# Editing a nanobody against an SCP2 domain

How does a binder hold a surface that is part oily and part polar? The site on this SCP2 domain-containing protein from Nonomuraea sets hydrophobic helices beside a strand and positively charged side chains. A nanobody must cover the oily parts without leaving buried polar groups unpartnered. All structures and outcomes here are computed, not measured.

Target sequence: MLSTFDSADSATSLFGSVFSALAEDRIFSDALRRSGTTLRFIHTNPECRFFISGDGVVTGGEVPEYATLTFTMSSDTAHALWSGQLSFPAGITSGKIRIFGKVSKVLEVMPVLTPVLFLYPKAAAEAGIPVPSN

Starting nanobody: QVQLVESGGGSVQPGGSLRLSCVVSGYISIIDYTGWFRQVPGKGLEWVSGIYRRSGSTYYADSVKGRFTISQDNAKNTVYLQMNSLKPEDTAMYYCAAFEEGEEGEEVRSYWGKGTQVTVSS

Here is the predicted structure of the unmutated complex.
């Protein structure tokens, strides 16, 4: 089956750059730091991992085993989500996105993830990965 | 298994009112929290309002306080969102979602409806 990404390295680089830019957003980083919330994104096919806190982003083998919230999905699902092709409700309902942690933390985090919807399409386009415009 | 079905969306002029309904079916005793969320195409998902099933405690986003009222009728397994004094910026696809609270580090089980469109325009 065809996938969006040719390698784990290219997927890690693309998503990592986007999450690093998100971590520099002051509203996002302040929200995480104040609540002590940490995020972990675990992708498959290809496999890549990201840990995000108010202090920045960790990728790959240095990613801790625990975070306040963990999101699991395939790399193709992550691409569809952040490029606006798949909504969070559709992804969760279909089982393509799974979330681990507490409901209160999910509600706190959803609004501050919004910048990824603007960051990801630009980064993907620069990496030569097709995304819908607007 | 829990299923949610929204209804009550439509088109309305600014200042108008709509009442959204979310019928929750299946094994509803596991649901701790039901909320309304909205999304404008190309924008992020915005939390609007929520209600804790057992306590009845209600919560609202600042952008809708005083205009929207969430309520529940547990005999009908239905959660309502009364939307008054609607503004063009309230235009969005509205989703209801039900959440099952687990222990820390366990999967958050959430159940989402397919959404109902609300359009506010002159």
């Amino acid at each position: 089956m065809l996938s969006t990404f040719d390698s784990a390295d290219s997927a890690t680089s693309l998503f990592g750059s986007v999450f690093s830019a998100l971590a520099e957003d002051r509203i996002f980083s302040d929200a995480l730091r104040r609540s002590g919330t940490t995020l972990r994104f675990i992708h498959t096919n290809p496999e890549c991992r990201f840990f995000i806190s108010g202090d920045g982003v960790v990728t790959g083998g240095e990613v801790p085993e625990y975070a306040t919230l963990t999101f699991t999905m395939s790399s193709d699902t992550a691409h569809a989500l952040w490029s606006g092709q798949l909504s969070f409700p559709a992804g969760i309902t279909s089982g393509k996105i799974r979330i681990f942690g507490k409901v209160s933390k999910v509600l706190e985090v959803m609004p501050v993830l919004t910048p990824v919807l603007f960051l990801y399409p630009k980064a993907a386009a620069e990496a030569g990965i097709p995304v819908p415009s607007n | 298994q829990v299923q949610l079905v929204e209804s009550g969306g439509g088109s309305v002029q600014p200042g108008g009112s709509l009442r959204l309904s979310c019928v929750v079916s299946g094994y509803i005793s596991i649901i701790d929290y039901t909320g309304w969320f909205r999304q404008v195409p190309g924008k992020g998902l915005e939390w609007v309002s929520g209600i804790y099933r057992r306590s009845g405690s209600t919560y609202y986003a600042d952008s809708v306080k005083g205009r929207f009222t969430i309520s529940q009728d547990n005999a009908k397994n239905t959660v309502y969102l009364q939307m008054n004094s609607l503004k063009p910026e309230d235009t969005a696809m509205y989703y209801c979602a039900a959440f099952e609270e687990g222990e820390e580090g366990e999967e958050v089980r959430s159940y989402w409806g397919k959404g109902t469109q609300v359009t506010v325009s002159s």

Numbering runs sequentially along each chain, not by an antibody scheme. Every edit is made to the nanobody, starting from the best design so far.

## Glutamate 101 to aspartate

In the CDR3 loop, Glu101 forms a salt bridge with target Lys102 and rests against target Val103. Will a shorter acid do?

Result: Predicted binding is about the same, so the edit is dropped. Asp101 makes no lasting target contact, suggesting that the bridge contributes little.

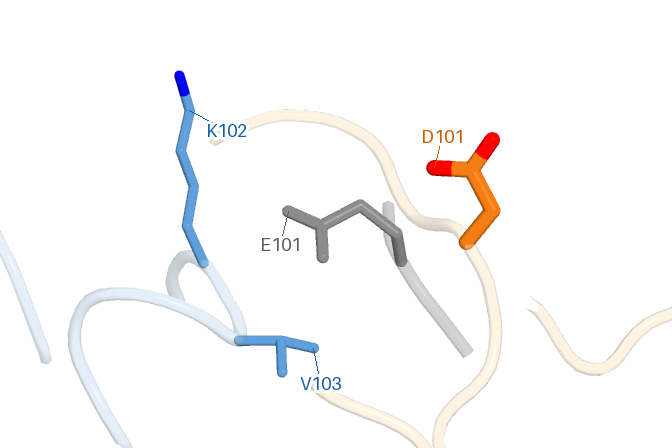
Glutamate 101 to aspartate near target Lys102 and Val103, with the old side chain gray, the new orange and the target's residues blue. The close-ups each come from a single predicted structure, whose polar contacts are dashed; some don't hold up in repeat predictions, and the text doesn't count them.

## Phenylalanine 99 to tyrosine

Phe99, also in CDR3, lies against Val103 on a target helix. What does adding a hydroxyl do?

Result: The design is neither superior nor inferior by the score, and Phe99 stays. Tyr99 touches Val103 and also target Leu107, while the binder's Glu101 loses its contacts. Either ring seems acceptable.

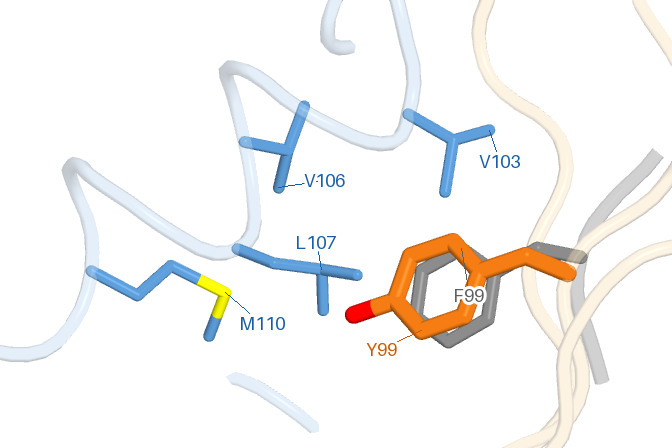
Phenylalanine 99 to tyrosine, with target Val103, Val106, Leu107 and Met110.

## Valine 108 to phenylalanine

CDR3's Val108 pairs its backbone with target Ile99 and nestles against that residue and target Gly101. Is there room for a ring?

Result: This edit is expected to hurt. The model finds no reliable placement for the binder, perhaps because the ring crowds the paired backbones.

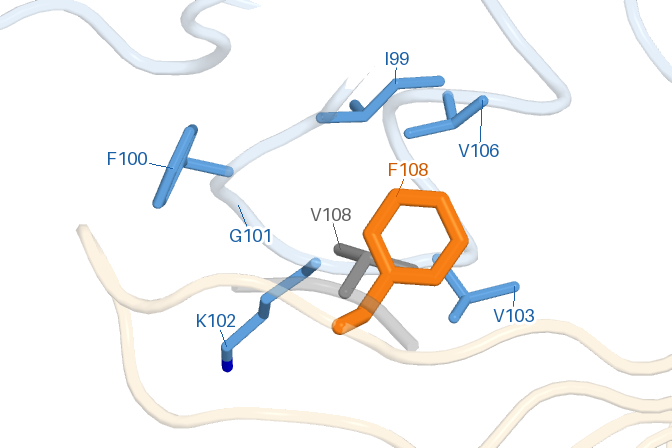
Valine 108 to phenylalanine, with target residues including Ile99 and Gly101.

## Valine 108 to aspartate

Can a small acid take Val108's place against target Ile99 and Gly101?

Result: The design is predicted to bind far worse, and its position on the target is uncertain. Burying a charge is probably costly here. Together, the two substitutions suggest a need for something both compact and nonpolar.

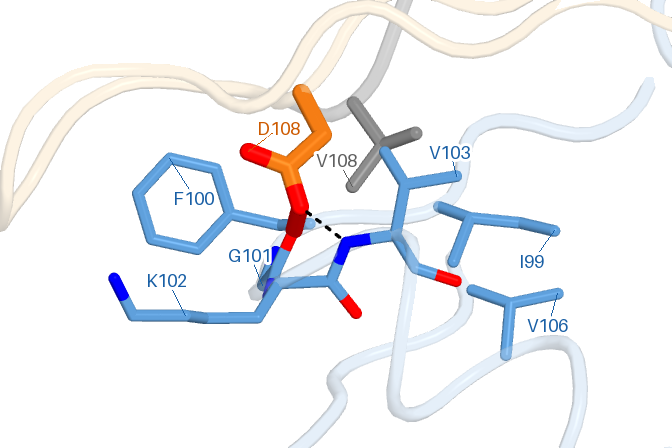
Valine 108 to aspartate, with target residues including Ile99 and Gly101.

## Glutamate 107 to leucine

Glu107 in CDR3 lies across the target strand's Arg98 and Phe100, forming a salt bridge with the arginine. How does a hydrocarbon side chain compare?

Result: Leucine is far inferior by the score, with no dependable binding mode. It could in principle cover Phe100 but cannot pair with Arg98, so lost charge is the likely cause.

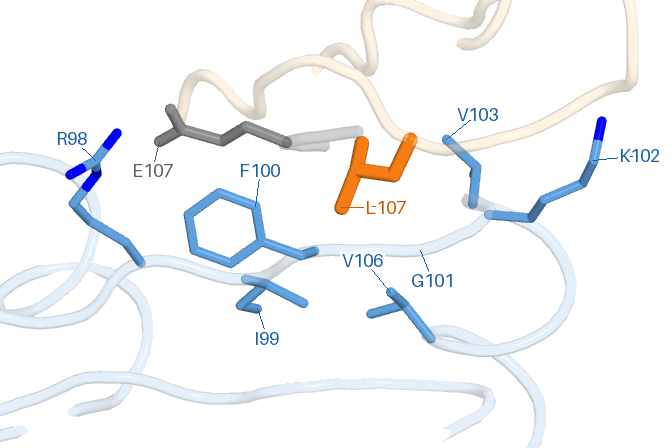
Glutamate 107 to leucine, laid onto the earlier design's pose, with target residues including Arg98 and Phe100.

## Phenylalanine 99 to valine

Can a smaller hydrophobic residue replace Phe99 against target Val103?

Result: Valine is expected to hurt badly, and the complex is no longer modelled with confidence. A short, branched side chain may fail to fill the space that either ring occupies.

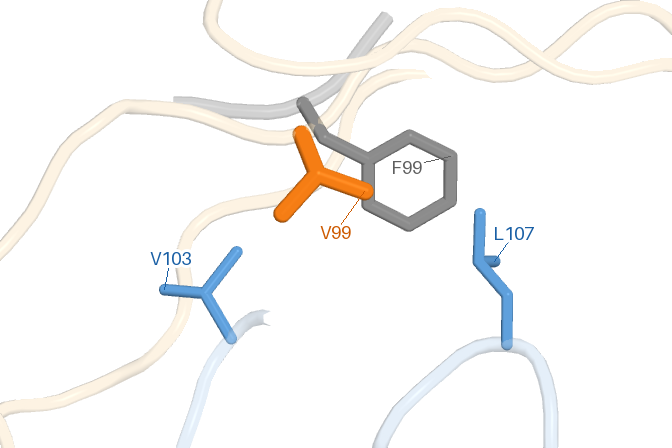
Phenylalanine 99 to valine, with target Val103 and Leu107.

## Tyrosine 33 to arginine

Tyr33 in CDR1 sits against target Val103 and Leu107. What happens with a long, positive side chain here?

Result: The design is predicted to bind better and becomes the best design so far. Arg33 retains Val103 but gives up Leu107. Meanwhile, the binder's Glu101 loses its contacts and its Val108 stops packing against target Gly101. These losses do not explain the gain.

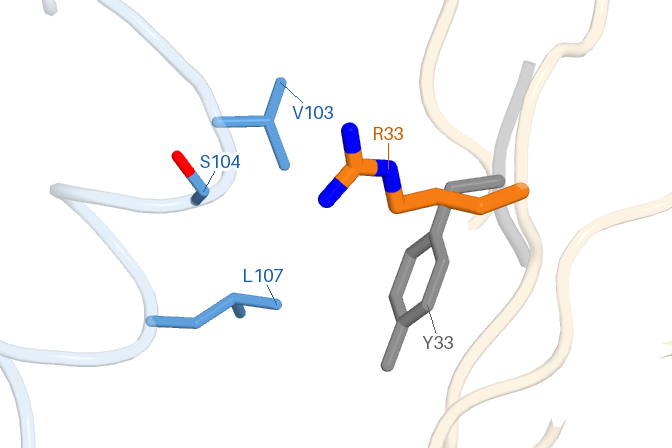
Tyrosine 33 to arginine, with target Val103, Ser104 and Leu107.

## Glycine 102 to serine

Gly102 in CDR3 has no consistent contact with the target. Does a small polar side chain change anything?

Result: Serine is expected to help, and it joins Arg33 in the best design so far. Ser102 hydrogen-bonds to the backbone of target Gly101 and Val103. Its hydroxyl probably satisfies polar groups where the target's loop meets its helix.

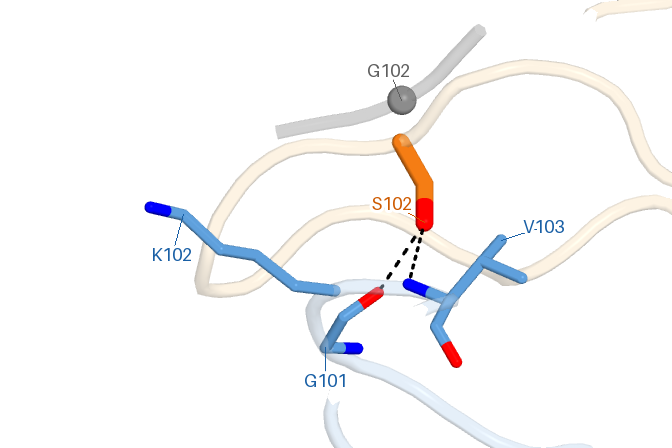
Glycine 102 to serine, with target Gly101, Lys102 and Val103.

## Glutamate 100 to alanine

CDR3's Glu100 only grazes target Val103. Does its charge matter?

Result: The edit is expected to make little difference and is left behind. Ala100 brushes Val103 just as lightly, so the acid appears dispensable.

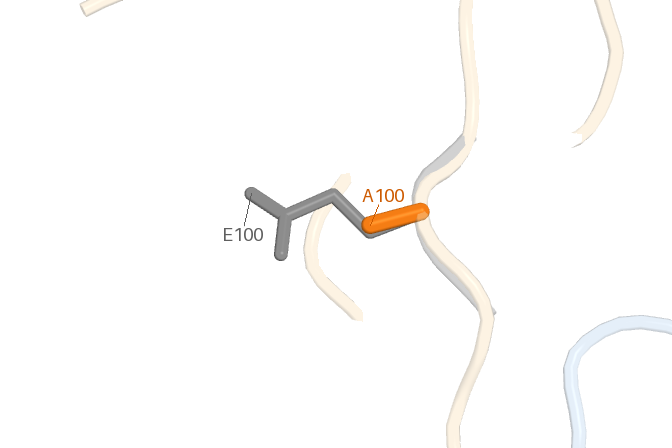
Glutamate 100 to alanine, with no target residue close enough to draw.

## Threonine 34 to isoleucine

Thr34 in CDR1 makes no regular contact with the target. What does a greasier residue do?

Result: The score is essentially level, so threonine remains. Ile34 also stays clear of the target, which probably explains the indifference.

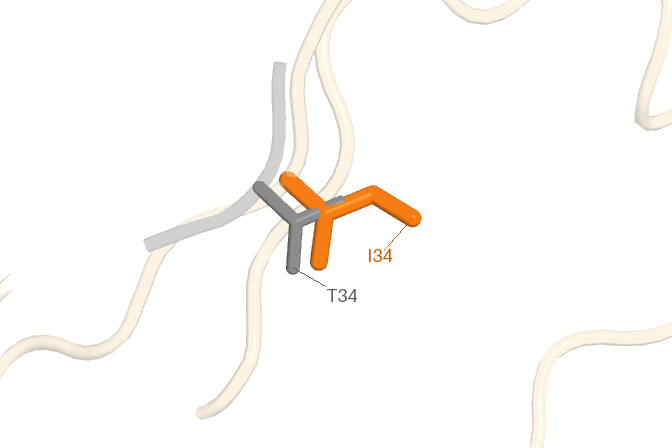
Threonine 34 to isoleucine, with no target residue near enough to show.

## Glycine 105 to glutamate

Gly105 in CDR3 skims target Phe100 and Gly101. How does the loop take another acid?

Result: Predicted binding hardly moves, and glycine is kept. Glu105 leans on target Tyr66, but the binder's Glu104 loses its hydrogen bond to that tyrosine. The changes may cancel.

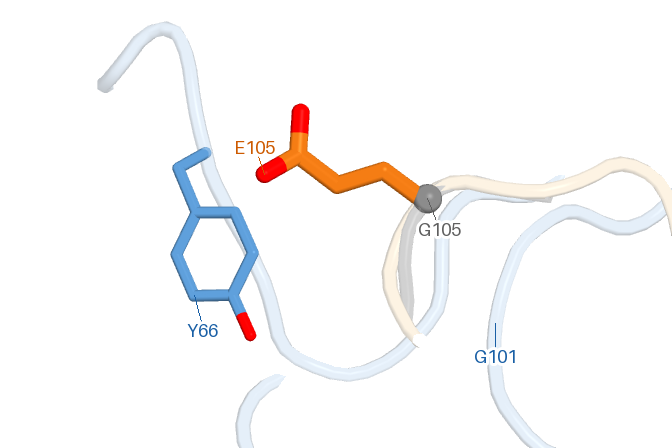
Glycine 105 to glutamate, with target Tyr66 and Gly101.

## Serine 102 to valine

Ser102 hydrogen-bonds to the target backbone at Gly101 and Val103. Can a nonpolar residue serve here?

Result: This design is far inferior by the score. Val102 makes only glancing contact with those residues. It lacks the hydroxyl, as glycine does, and its branched bulk may also fit poorly.

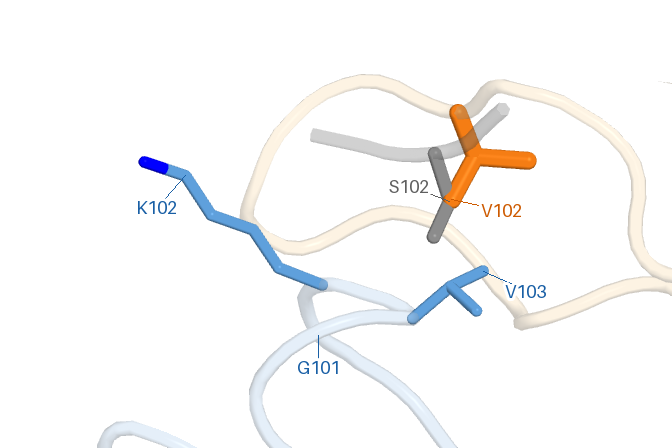
Serine 102 to valine, with target Gly101, Lys102 and Val103.

## Phenylalanine 99 to threonine

Phe99 still rests on target Val103. What about a small polar replacement?

Result: Much worse binding is predicted, and the model cannot place the nanobody reliably. Threonine resembles valine in shape, strengthening the inference that this position needs a ring's bulk.

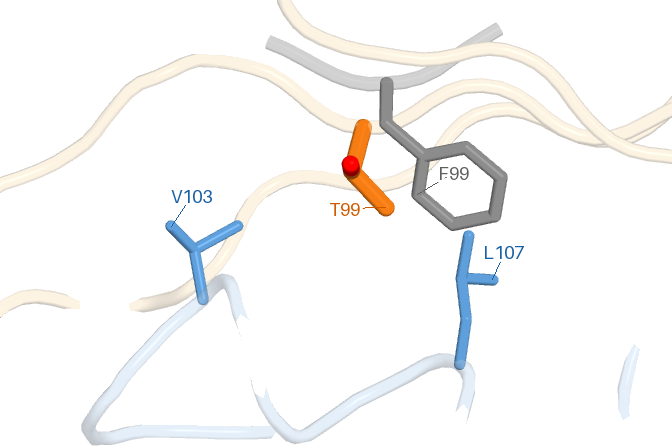
Phenylalanine 99 to threonine, with target Val103 and Leu107.

## Glutamate 101 to aspartate, alongside Arg33 and Ser102

In the best design so far, Glu101 has no persistent target contact. Does shortening it matter in this setting?

Result: The edit is expected neither to help nor to hurt, and is not kept. Asp101 merely brushes target Val103, consistent with a peripheral role.

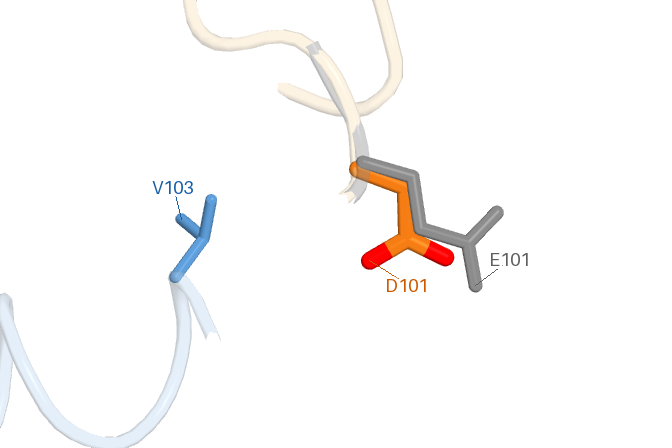
Glutamate 101 to aspartate, with target Val103.

## Glutamate 107 to glycine

Glu107 still pairs with target Arg98 and covers target Phe100. What if its side chain is removed?

Result: Glycine is expected to hurt severely, leaving the binding mode unresolved. It may loosen the loop, but what it shares with leucine is the missing charge, again implicating the salt bridge.

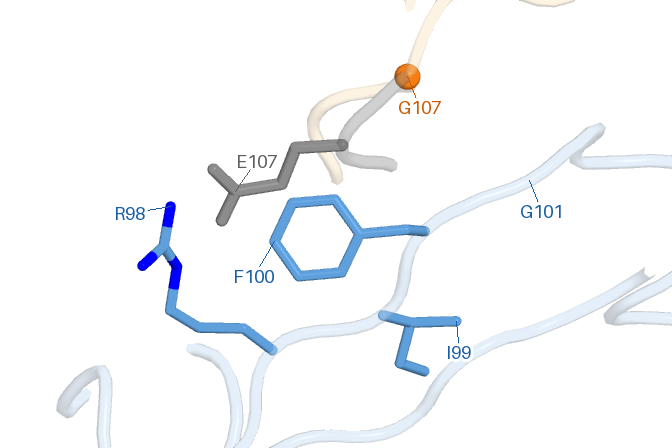
Glutamate 107 to glycine, laid onto the earlier design's pose, with target Arg98, Ile99, Phe100 and Gly101.

## What this target wants

The best design overall carries tyrosine 33 to arginine and glycine 102 to serine. It is predicted to bind far better than the start, with moderate confidence in the modelled interface.

Final nanobody: QVQLVESGGGSVQPGGSLRLSCVVSGYISIIDRTGWFRQVPGKGLEWVSGIYRRSGSTYYADSVKGRFTISQDNAKNTVYLQMNSLKPEDTAMYYCAAFEESEEGEEVRSYWGKGTQVTVSS

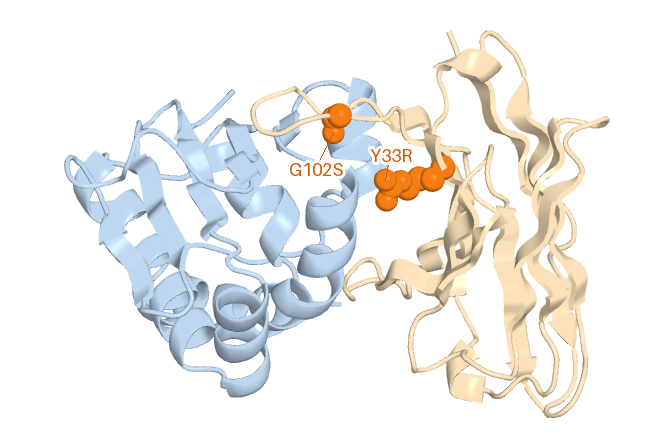
The final complex, with the target pale blue, the binder pale orange and the side chains that differ from the start as orange spheres.

The predictions favor a CDR3 that runs along the target's strand, with binder Glu106 and Val108 pairing their backbones with target Gly101 and Ile99. On the binder, they favor an acid at 107 facing target Arg98, compact nonpolar valine at 108, an aromatic ring at 99 against target Val103, and serine's small hydroxyl at 102. Arginine is preferred to tyrosine at 33, for unclear reasons.

The nanobody's framework residues Phe37, Leu45 and Trp112 cover the target's helices around Phe88, Pro89, Thr93, Leu107 and Met110, though no edit tests them. Binder positions 34, 100, 101 and 105 tolerate the substitutions tried. The predictions argue against removing the charge at 107, putting a ring or an acid at 108, shrinking 99, or placing valine at 102.